# Reading the interface between a nanobody and GrlR

Our site has a leucine at its heart, carried on a loop of the target, where the nanobody's CDR1 and CDR2 converge. The target is GrlR, a negative regulator of type III secretion, from Alphaproteobacteria.

Here is the target sequence: MKSGLYRVHFQTPLGSGSGVVFASNGRLWGGDAGMYYVGTYSEEGNNLTADISIDRHTSNAGVTSVFGADQVTIKINGQVDGDNVKASGTSPQAPGITFSAVMSFISE

And here is the starting nanobody: QVQLVETGGGSVQAGDSLTLSCAASERIPSDYVLGWYRQVPGKEREPVAALAVRSDFANYADSVEGRFTISRDNAKNTMYLRMSSLKPEDTAVYYCAAMKAGGFYLTPDYWGQGTQVTVSS

Structure prediction before any mutation:
Amino acid sequence: MKSGLYRVHFQTPLGSGSGVVFASNGRLWGGDAGMYYVGTYSEEGNNLTADISIDRHTSNAGVTSVFGADQVTIKINGQVDGDNVKASGTSPQAPGITFSAVMSFISE
Amino acid sequence: QVQLVETGGGSVQAGDSLTLSCAASERIPSDYVLGWYRQVPGKEREPVAALAVRSDFANYADSVEGRFTISRDNAKNTMYLRMSSLKPEDTAVYYCAAMKAGGFYLTPDYWGQGTQVTVSS
């Protein structure tokens, strides 16, 4: 997985959205208009695993995660294919929700 | 310009059931998520249940899982929260909401006025 900035598009049973992620040296940081993401990832061949924390970056009322909770941890499994990553994930805070995501490299 | 109106709140005893209704003034678009929130004085509103309009997928907070059921009736533009096995800690003002997804978050576009639920031991 190339180090750098990625666009992310994801789908959940509650809706879809987009964000950005910077990934480098087994760590990642990212966000969207309501949430920030921080975490770690590991690769074995083309297989990607990650552990990500998601929380609000702004304390404005009415915003909540698509998982129905404000603070969420996510476990990710994915496949790296050149500049693209396809992934799926689950969360212990929302065990009935799975999501899918595609990542595309933007820049170093 | 959608208006949401909750009804069905009241005072009950622990172990009782109660059903809340949320009537919408217009049909809610299929890309919306309908939700119930509750608020105890001095705390932020917390999510209770969510229902995706397109798929009818429902999700619940851990504290109400197995006791509460969200549903809707498209013909009446109404959604419901059926609450069973009520506990004193379920005492709160309950709000319905219609929301859109964006990123990993939901943004409520419309809120109801709230309805009080009080559960006595």
């Amino acid at each position: 997985m190339k180090s750098g900035l990625y666009r992310v598009h994801f789908q959940t049973p509650l809706g879809s959205g987009s964000g950005v992620v910077f990934a480098s040296n087994g760590r990642l940081w990212g966000g969207d208009a309501g949430m920030y993401y921080v975490g770690t990832y590991s690769e074995e061949g083309n297989n990607l695993t990650a552990d990500i924390s998601i929380d609000r970056h702004t304390s404005n009322a009415g915003v909540t995660s698509v998982f129905g909770a404000d603070q969420v941890t996510i476990k990710i499994n994915g496949q790296v294919d050149g500049d693209n990553v396809k992934a799926s994930g689950t969360s212990p805070q929302a065990p009935g929700i799975t999501f899918s995501a595609v990542m595309s490299f933007i820049s170093e | 310009q959608v208006q949401l109106v909750e009804t069905g709140g009241g005072s009950v005893q622990a172990g009782d059931s109660l059903t809340l209704s949320c009537a919408a003034s217009e049909r809610i678009p299929s890309d919306y998520v309908l939700g119930w929130y509750r608020q105890v004085p001095g705390k932020e509103r917390e999510p209770v249940a969510a229902l995706a309009v397109r798929s009818d997928f429902a999700n619940y907070a851990d504290s109400v899982e197995g006791r509460f059921t969200i549903s809707r009736d498209n013909a009446k533009n109404t959604m419901y929260l059926r609450m069973s096995s009520l506990k004193p800690e379920d005492t709160a003002v309950y709000y319905c909401a219609a929301m859109k997804a964006g990123g990993f978050y939901l943004t409520p576009d419309y809120w109801g006025q709230g309805t009080q639920v009080t559960v006595s031991s």

We number sequentially along each chain, without an antibody numbering scheme. Every structure here is predicted, and every effect on binding is judged from those predictions rather than measured.

That leucine is target L14, and binder V33, A52 and F57 gather around it. Nearby, CDR3 sets binder F104 among hydrophobic target side chains and runs alongside the target loop from G62 to F67. Each trial modifies the best design so far, which we call the incumbent.

## 1. A101M

We begin in CDR3, where binder A101 touches only target G15. With methionine in its place, the design comes out ahead in the prediction and becomes the incumbent. M101 keeps G15 and reaches target F10, T12, S16 and V66. A long, flexible, nonpolar side chain probably covers surface that alanine leaves bare.

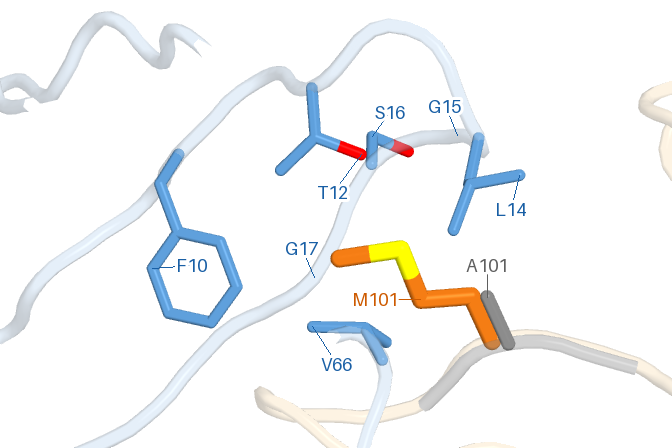
A101M near target F10, T12, G15, S16 and V66, with the old side chain gray, the new one orange and target residues blue. Only one of the repeated predictions is pictured each time, with dashes for its possible hydrogen bonds; the text goes by what most predictions agree on, which may be fewer bonds.

## 2. G103K

Binder G103, also in CDR3, grazes target F10, G17, S18, D32 and V66. Lysine here comes out far behind in the prediction, and no reliable pose emerges. The backbone probably lies too close to the target to admit a side chain, even with acidic D32 nearby.

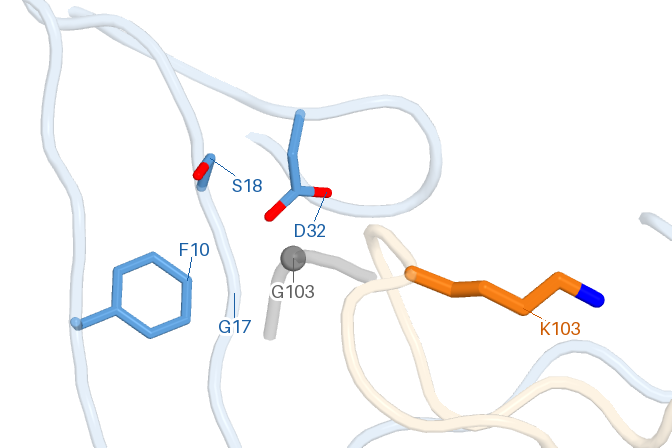
G103K laid onto the incumbent's pose, with target F10, G17, S18 and D32.

## 3. G103T and F104Y

Now that glycine becomes threonine, while binder F104, nestled among target F10, Y37, I54, V66, F67 and F99, becomes tyrosine. The pair falls far behind in the prediction, without a dependable pose. Crowding at 103 or a buried hydroxyl at 104 could be responsible, and we cannot separate them.

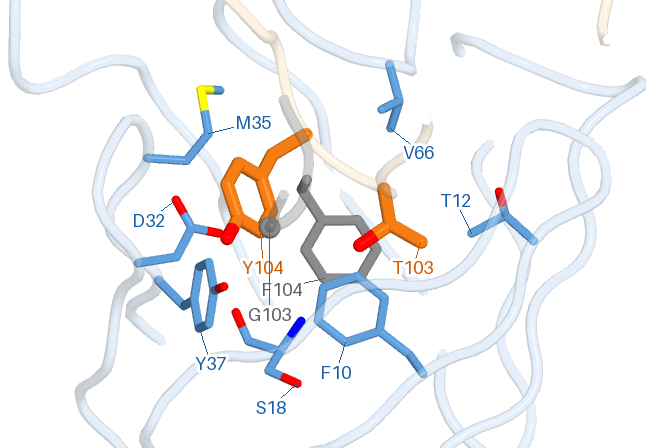
G103T and F104Y laid onto the incumbent's pose, with target F10, S18, D32, Y37 and V66.

## 4. F57L

Over in CDR2, binder F57 rests against target P13, L14 and I97. Leucine leaves the design far behind in the prediction, and the complex can no longer be modelled with confidence. Being hydrophobic seems insufficient here; spanning these residues may take a flat ring.

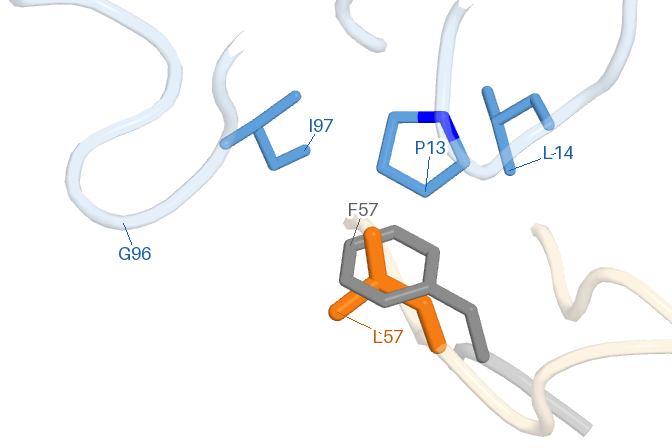
F57L beside target P13, L14, G96 and I97.

## 5. F104L

We return to binder F104 in its hydrophobic pocket and substitute leucine. This comes out ahead in the prediction, giving us a new incumbent. L104 gives up side-chain packing with target V66, F67 and F99, but retains F10, Y37 and I54, along with its backbone hydrogen bonds to D32 and V66.

Meanwhile, the binder's own Y37, in the framework, trades contact with target T64 for a hydrogen bond to the G62 backbone. The smaller side chain may let the nanobody settle more comfortably.

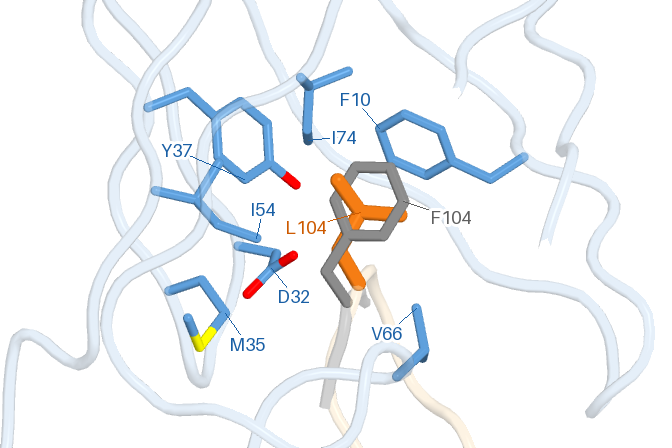
F104L among target F10, D32, Y37, I54 and V66.

## 6. G102R

Binder G102 in CDR3 forms a backbone hydrogen bond with target S18. Arginine comes out about level in the prediction, so the incumbent stays. The bond survives, and binder L106 picks up target L14. The arginine side chain finds no partner, suggesting that this position works through its backbone.

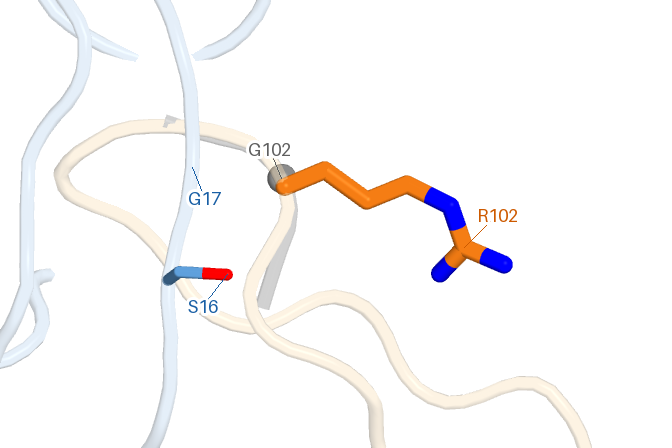
G102R beside target S16 and G17.

## 7. S55N

In CDR2, binder S55 just brushes target P13. Asparagine makes no appreciable difference to the prediction and is not kept. It does hydrogen-bond to the P13 backbone, but an exposed bond may merely replace one with water.

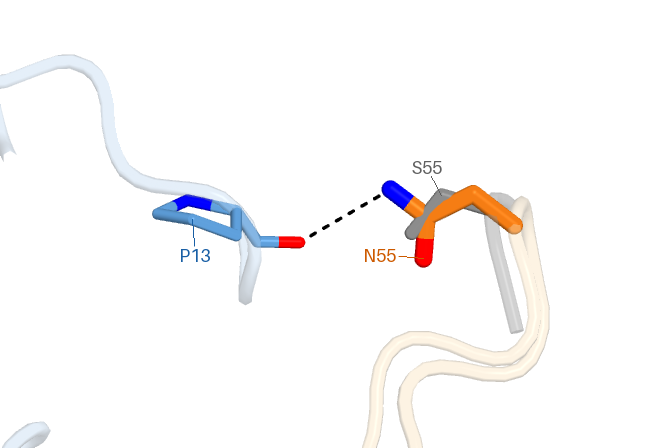
S55N beside target P13.

## 8. L104I

Binder L104, seated against target F10, Y37 and I54, now becomes its isomer, isoleucine. The variant comes out behind in the prediction. Its pose changes: I104 touches target F10 and D32, and its backbone pairs with S16 and T64 instead. Branching next to the backbone, which neither leucine nor phenylalanine has, may obstruct the original fit.

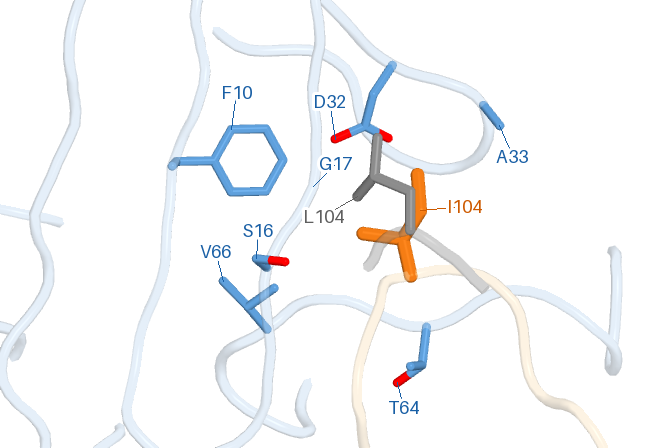
L104I with the incumbent laid onto the new pose, showing target F10, S16, D32, T64 and V66.

## 9. A52V

Binder A52 in CDR2 sits against target L14. Enlarging it to valine puts the design behind in the prediction. V52 still touches L14, binder M101 now does too, and binder Y37 regains target T64. These contacts do not explain the setback, though the space may be too tight for valine.

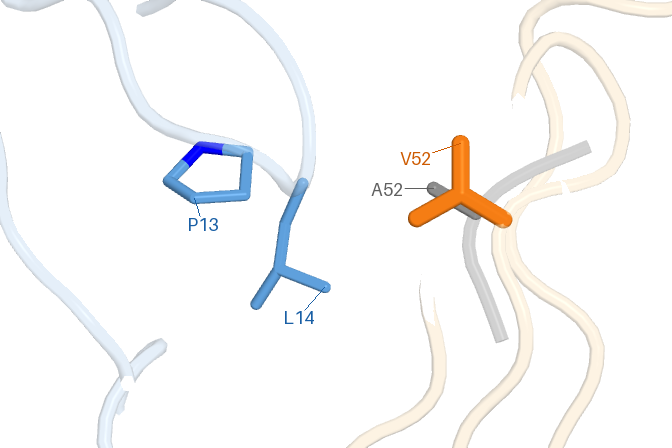
A52V beside target P13 and L14.

## 10. V33G

Binder V33 meets the same target L14 from CDR1. With glycine there, the prediction places the design far behind. Position 33 loses steady contact with the target, presumably opening a gap beside the leucine and perhaps loosening the binder's fold.

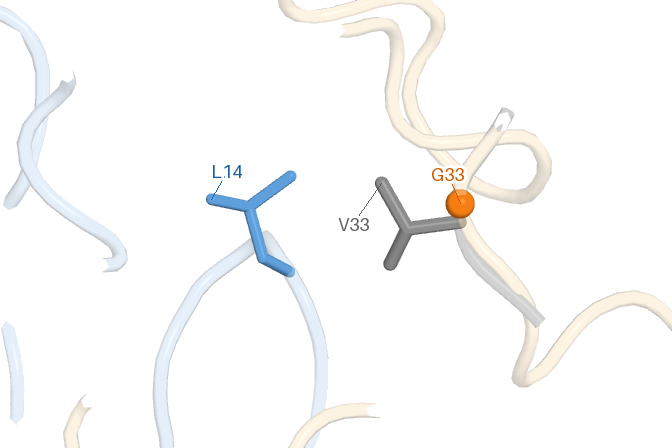
V33G beside target L14.

## 11. F57W

Next, tryptophan replaces binder F57, the ring against target P13, L14 and I97. It comes out behind in the prediction, though by less than leucine did. W57 keeps the same partners, so the contacts offer no explanation. Aromatic character may preserve the pose while the larger ring fits less neatly.

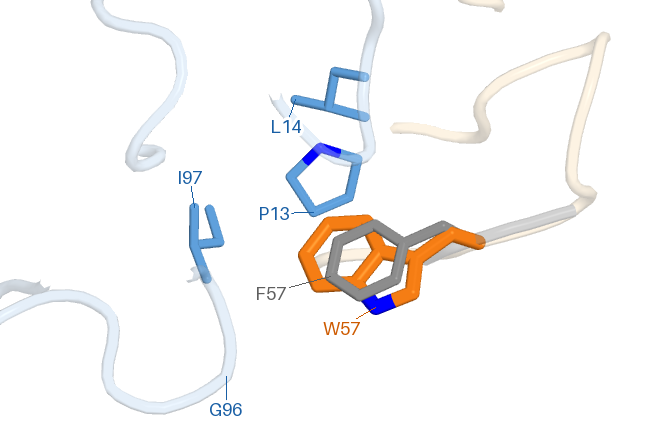
F57W beside target P13, L14, G96 and I97.

## 12. G103M and Y105R

Methionine replaces binder G103, close to the target strands, and arginine replaces its CDR3 neighbor Y105, which lies across target D32, A33, G34, M35 and V63. Together they land far behind in the prediction, with no trustworthy pose. Bulk at 103 could suffice to explain this, so we cannot judge R105 alone.

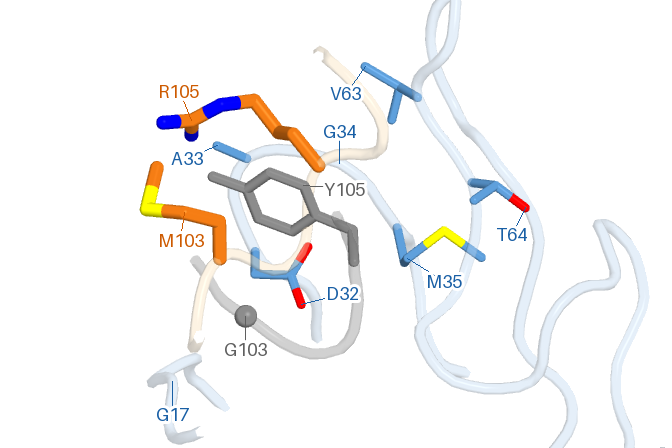
G103M and Y105R laid onto the incumbent's pose, with target G17, D32, A33, G34, M35 and V63.

## 13. M101G

Binder M101 currently covers target T12, G15, S16 and V66. Stripped to glycine, the design comes out far behind in the prediction and lacks a convincing pose. Since alanine supported a complex, lost reach is probably only part of the story; three consecutive glycines may make CDR3 too floppy.

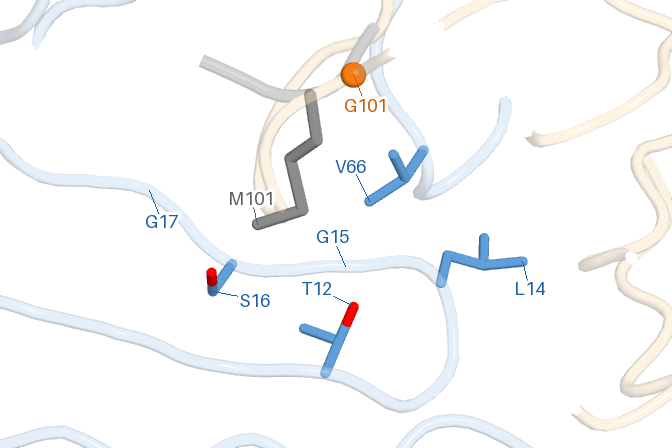
M101G near target T12, G15, S16 and V66.

## 14. G103H

Here histidine replaces binder G103, which skims target F10, G17, S18, D32 and V66. The prediction puts it far behind, and the placement is uncertain. Every replacement tried at 103 has ended this way, consistent with a spot that needs glycine's small size or backbone freedom.

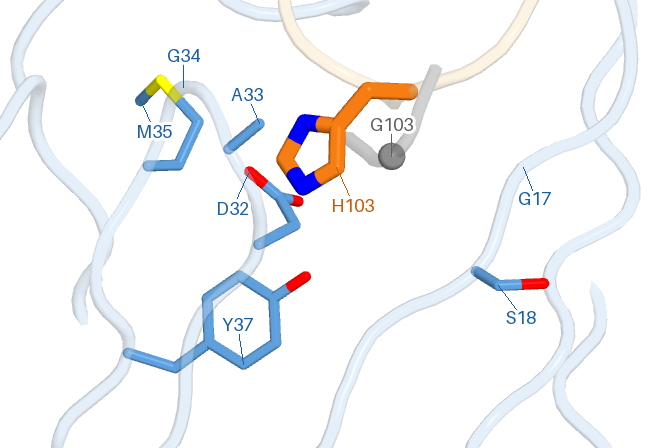
G103H laid onto the incumbent's pose, with target G17, S18, D32, M35 and Y37.

## 15. G102R and P108V

Arginine again replaces binder G102, backbone partner of target S18, while valine replaces CDR3's P108, which leans on target G62. The result is roughly a tie in the prediction, and neither is kept. V108, which has the amide hydrogen proline lacks, forms a backbone bond with G62. However, binder Y37 loses G62 and binder L104 loses target I54, so gains and losses may cancel.

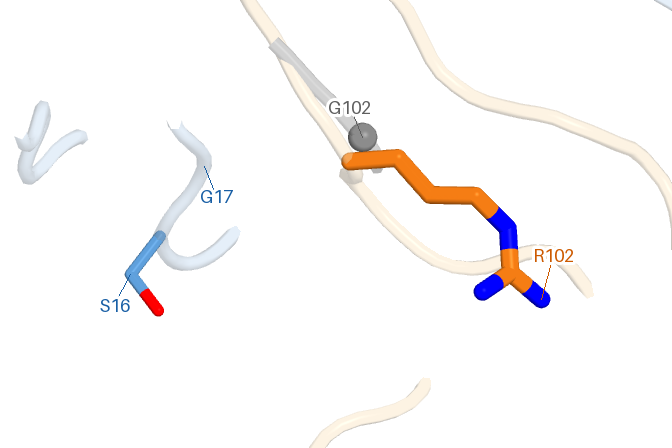
G102R beside target S16 and G17.

## 16. T107E and D109L

Further along CDR3, binder T107 only brushes target V63, and binder D109 has no lasting target contact. Changing them to glutamate and leucine brings the design out ahead in the prediction, and both join the incumbent.

Neither new residue engages the target more closely. Instead, binder M101 gains target L14 and binder P108 gains V63, while binder G102 loses its bond to S18. The effect may come through the loop's shape, and we cannot credit either substitution alone.

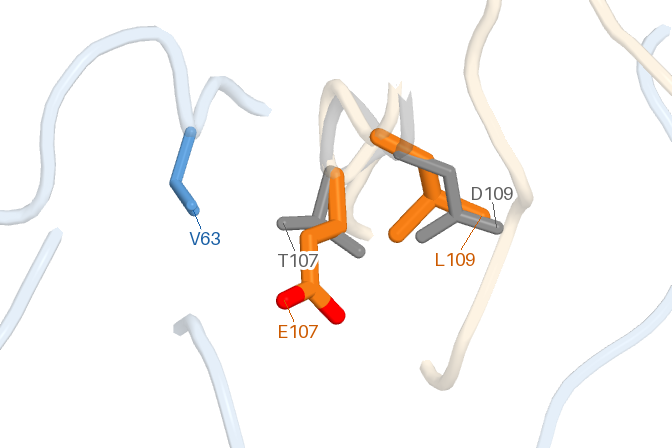
T107E and D109L, with target V63.

## 17. F57S and Y105W

Serine replaces binder F57, against target P13, L14 and I97, and tryptophan replaces binder Y105, against target D32 through M35 and V63. This combination comes out far behind in the prediction. W105 keeps most of tyrosine's packing and hydrogen-bonds to D32, whereas S57 retains only P13. Given the earlier trials at 57, the missing ring is the likelier cause, although W105 is never tested alone.

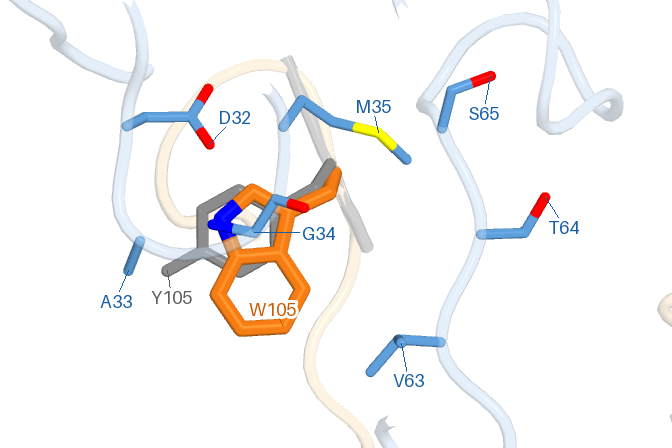
Y105W beside target D32, A33, G34, M35 and V63.

## 18. Y105S and L106T

Now binder Y105, over that same patch, becomes serine. Binder L106, which touches target V66 and pairs its backbone with T64, becomes threonine. In the prediction, the variant trails far behind. S105 reaches only target M35, and T106 keeps the backbone bond but loses V66. Binder E107 gains a bond to the target G34 backbone, yet approaches the like charge of D32. Lost packing and repulsion may both contribute.

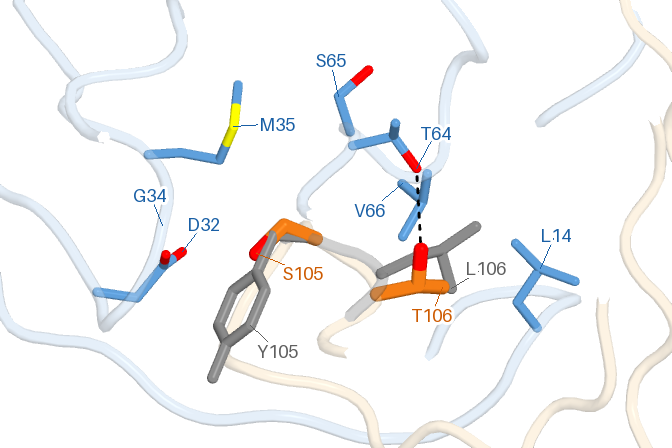
Y105S and L106T near target D32, G34, M35, T64 and V66.

## 19. A58T and G102R

Binder A58 in CDR2, with no steady target partner, becomes threonine, and binder G102, now just grazing target G17, becomes arginine. The design comes out even in the prediction, and the incumbent stands. T58 stays clear of the target. R102 restores the backbone bond to target S18, but binder N59 loses its bond to target F67 and binder M101 loses L14, perhaps offsetting the gain.

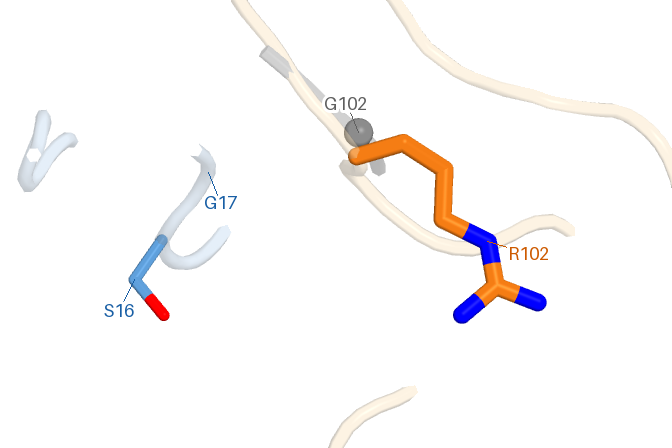
G102R beside target S16 and G17.

## What this target wants

The best design is the incumbent from trial 16, carrying A101M, F104L, T107E and D109L. It comes out far ahead of the start in the prediction, with a confidently modelled interface.

Its sequence is: QVQLVETGGGSVQAGDSLTLSCAASERIPSDYVLGWYRQVPGKEREPVAALAVRSDFANYADSVEGRFTISRDNAKNTMYLRMSSLKPEDTAVYYCAAMKMGGLYLEPLYWGQGTQVTVSS

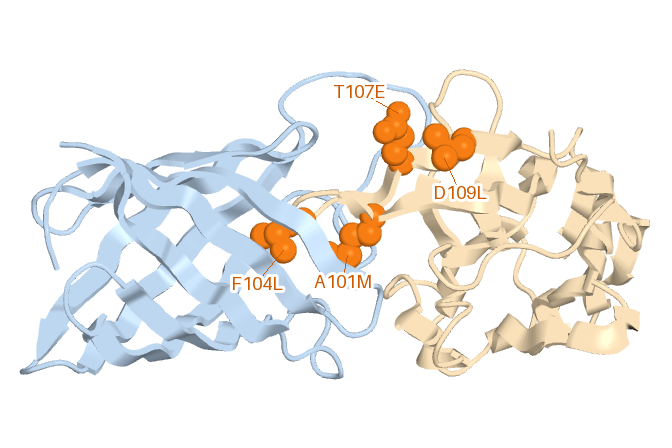
The final complex, with the target pale blue, the binder pale orange and side chains that differ from the start as orange spheres.

Around target L14, the predictions favor a closely fitted nonpolar cradle: valine at binder 33, alanine at 52 and phenylalanine at 57. In CDR3, they favor methionine's reach at 101, glycine at 103 and leucine at 104, facing target F10, Y37 and I54. They also support keeping Y105 and L106 together, and adopting E107 and L109 as a pair.

Backbone hydrogen bonds from binder 104 and 106 to target V66 and T64 persist from start to finish, as does the untested salt bridge between binder E44 and target R56. Binder 55, 58, 102 and 108 tolerate the changes tried, without predicted benefit.

The predictions argue against a side chain at binder 103, glycine at 33 or 101, isoleucine at 104, and extra bulk at 52 or 57. Above all, they favor side chains shaped to the hydrophobic patches, with the ring at 57 preserved.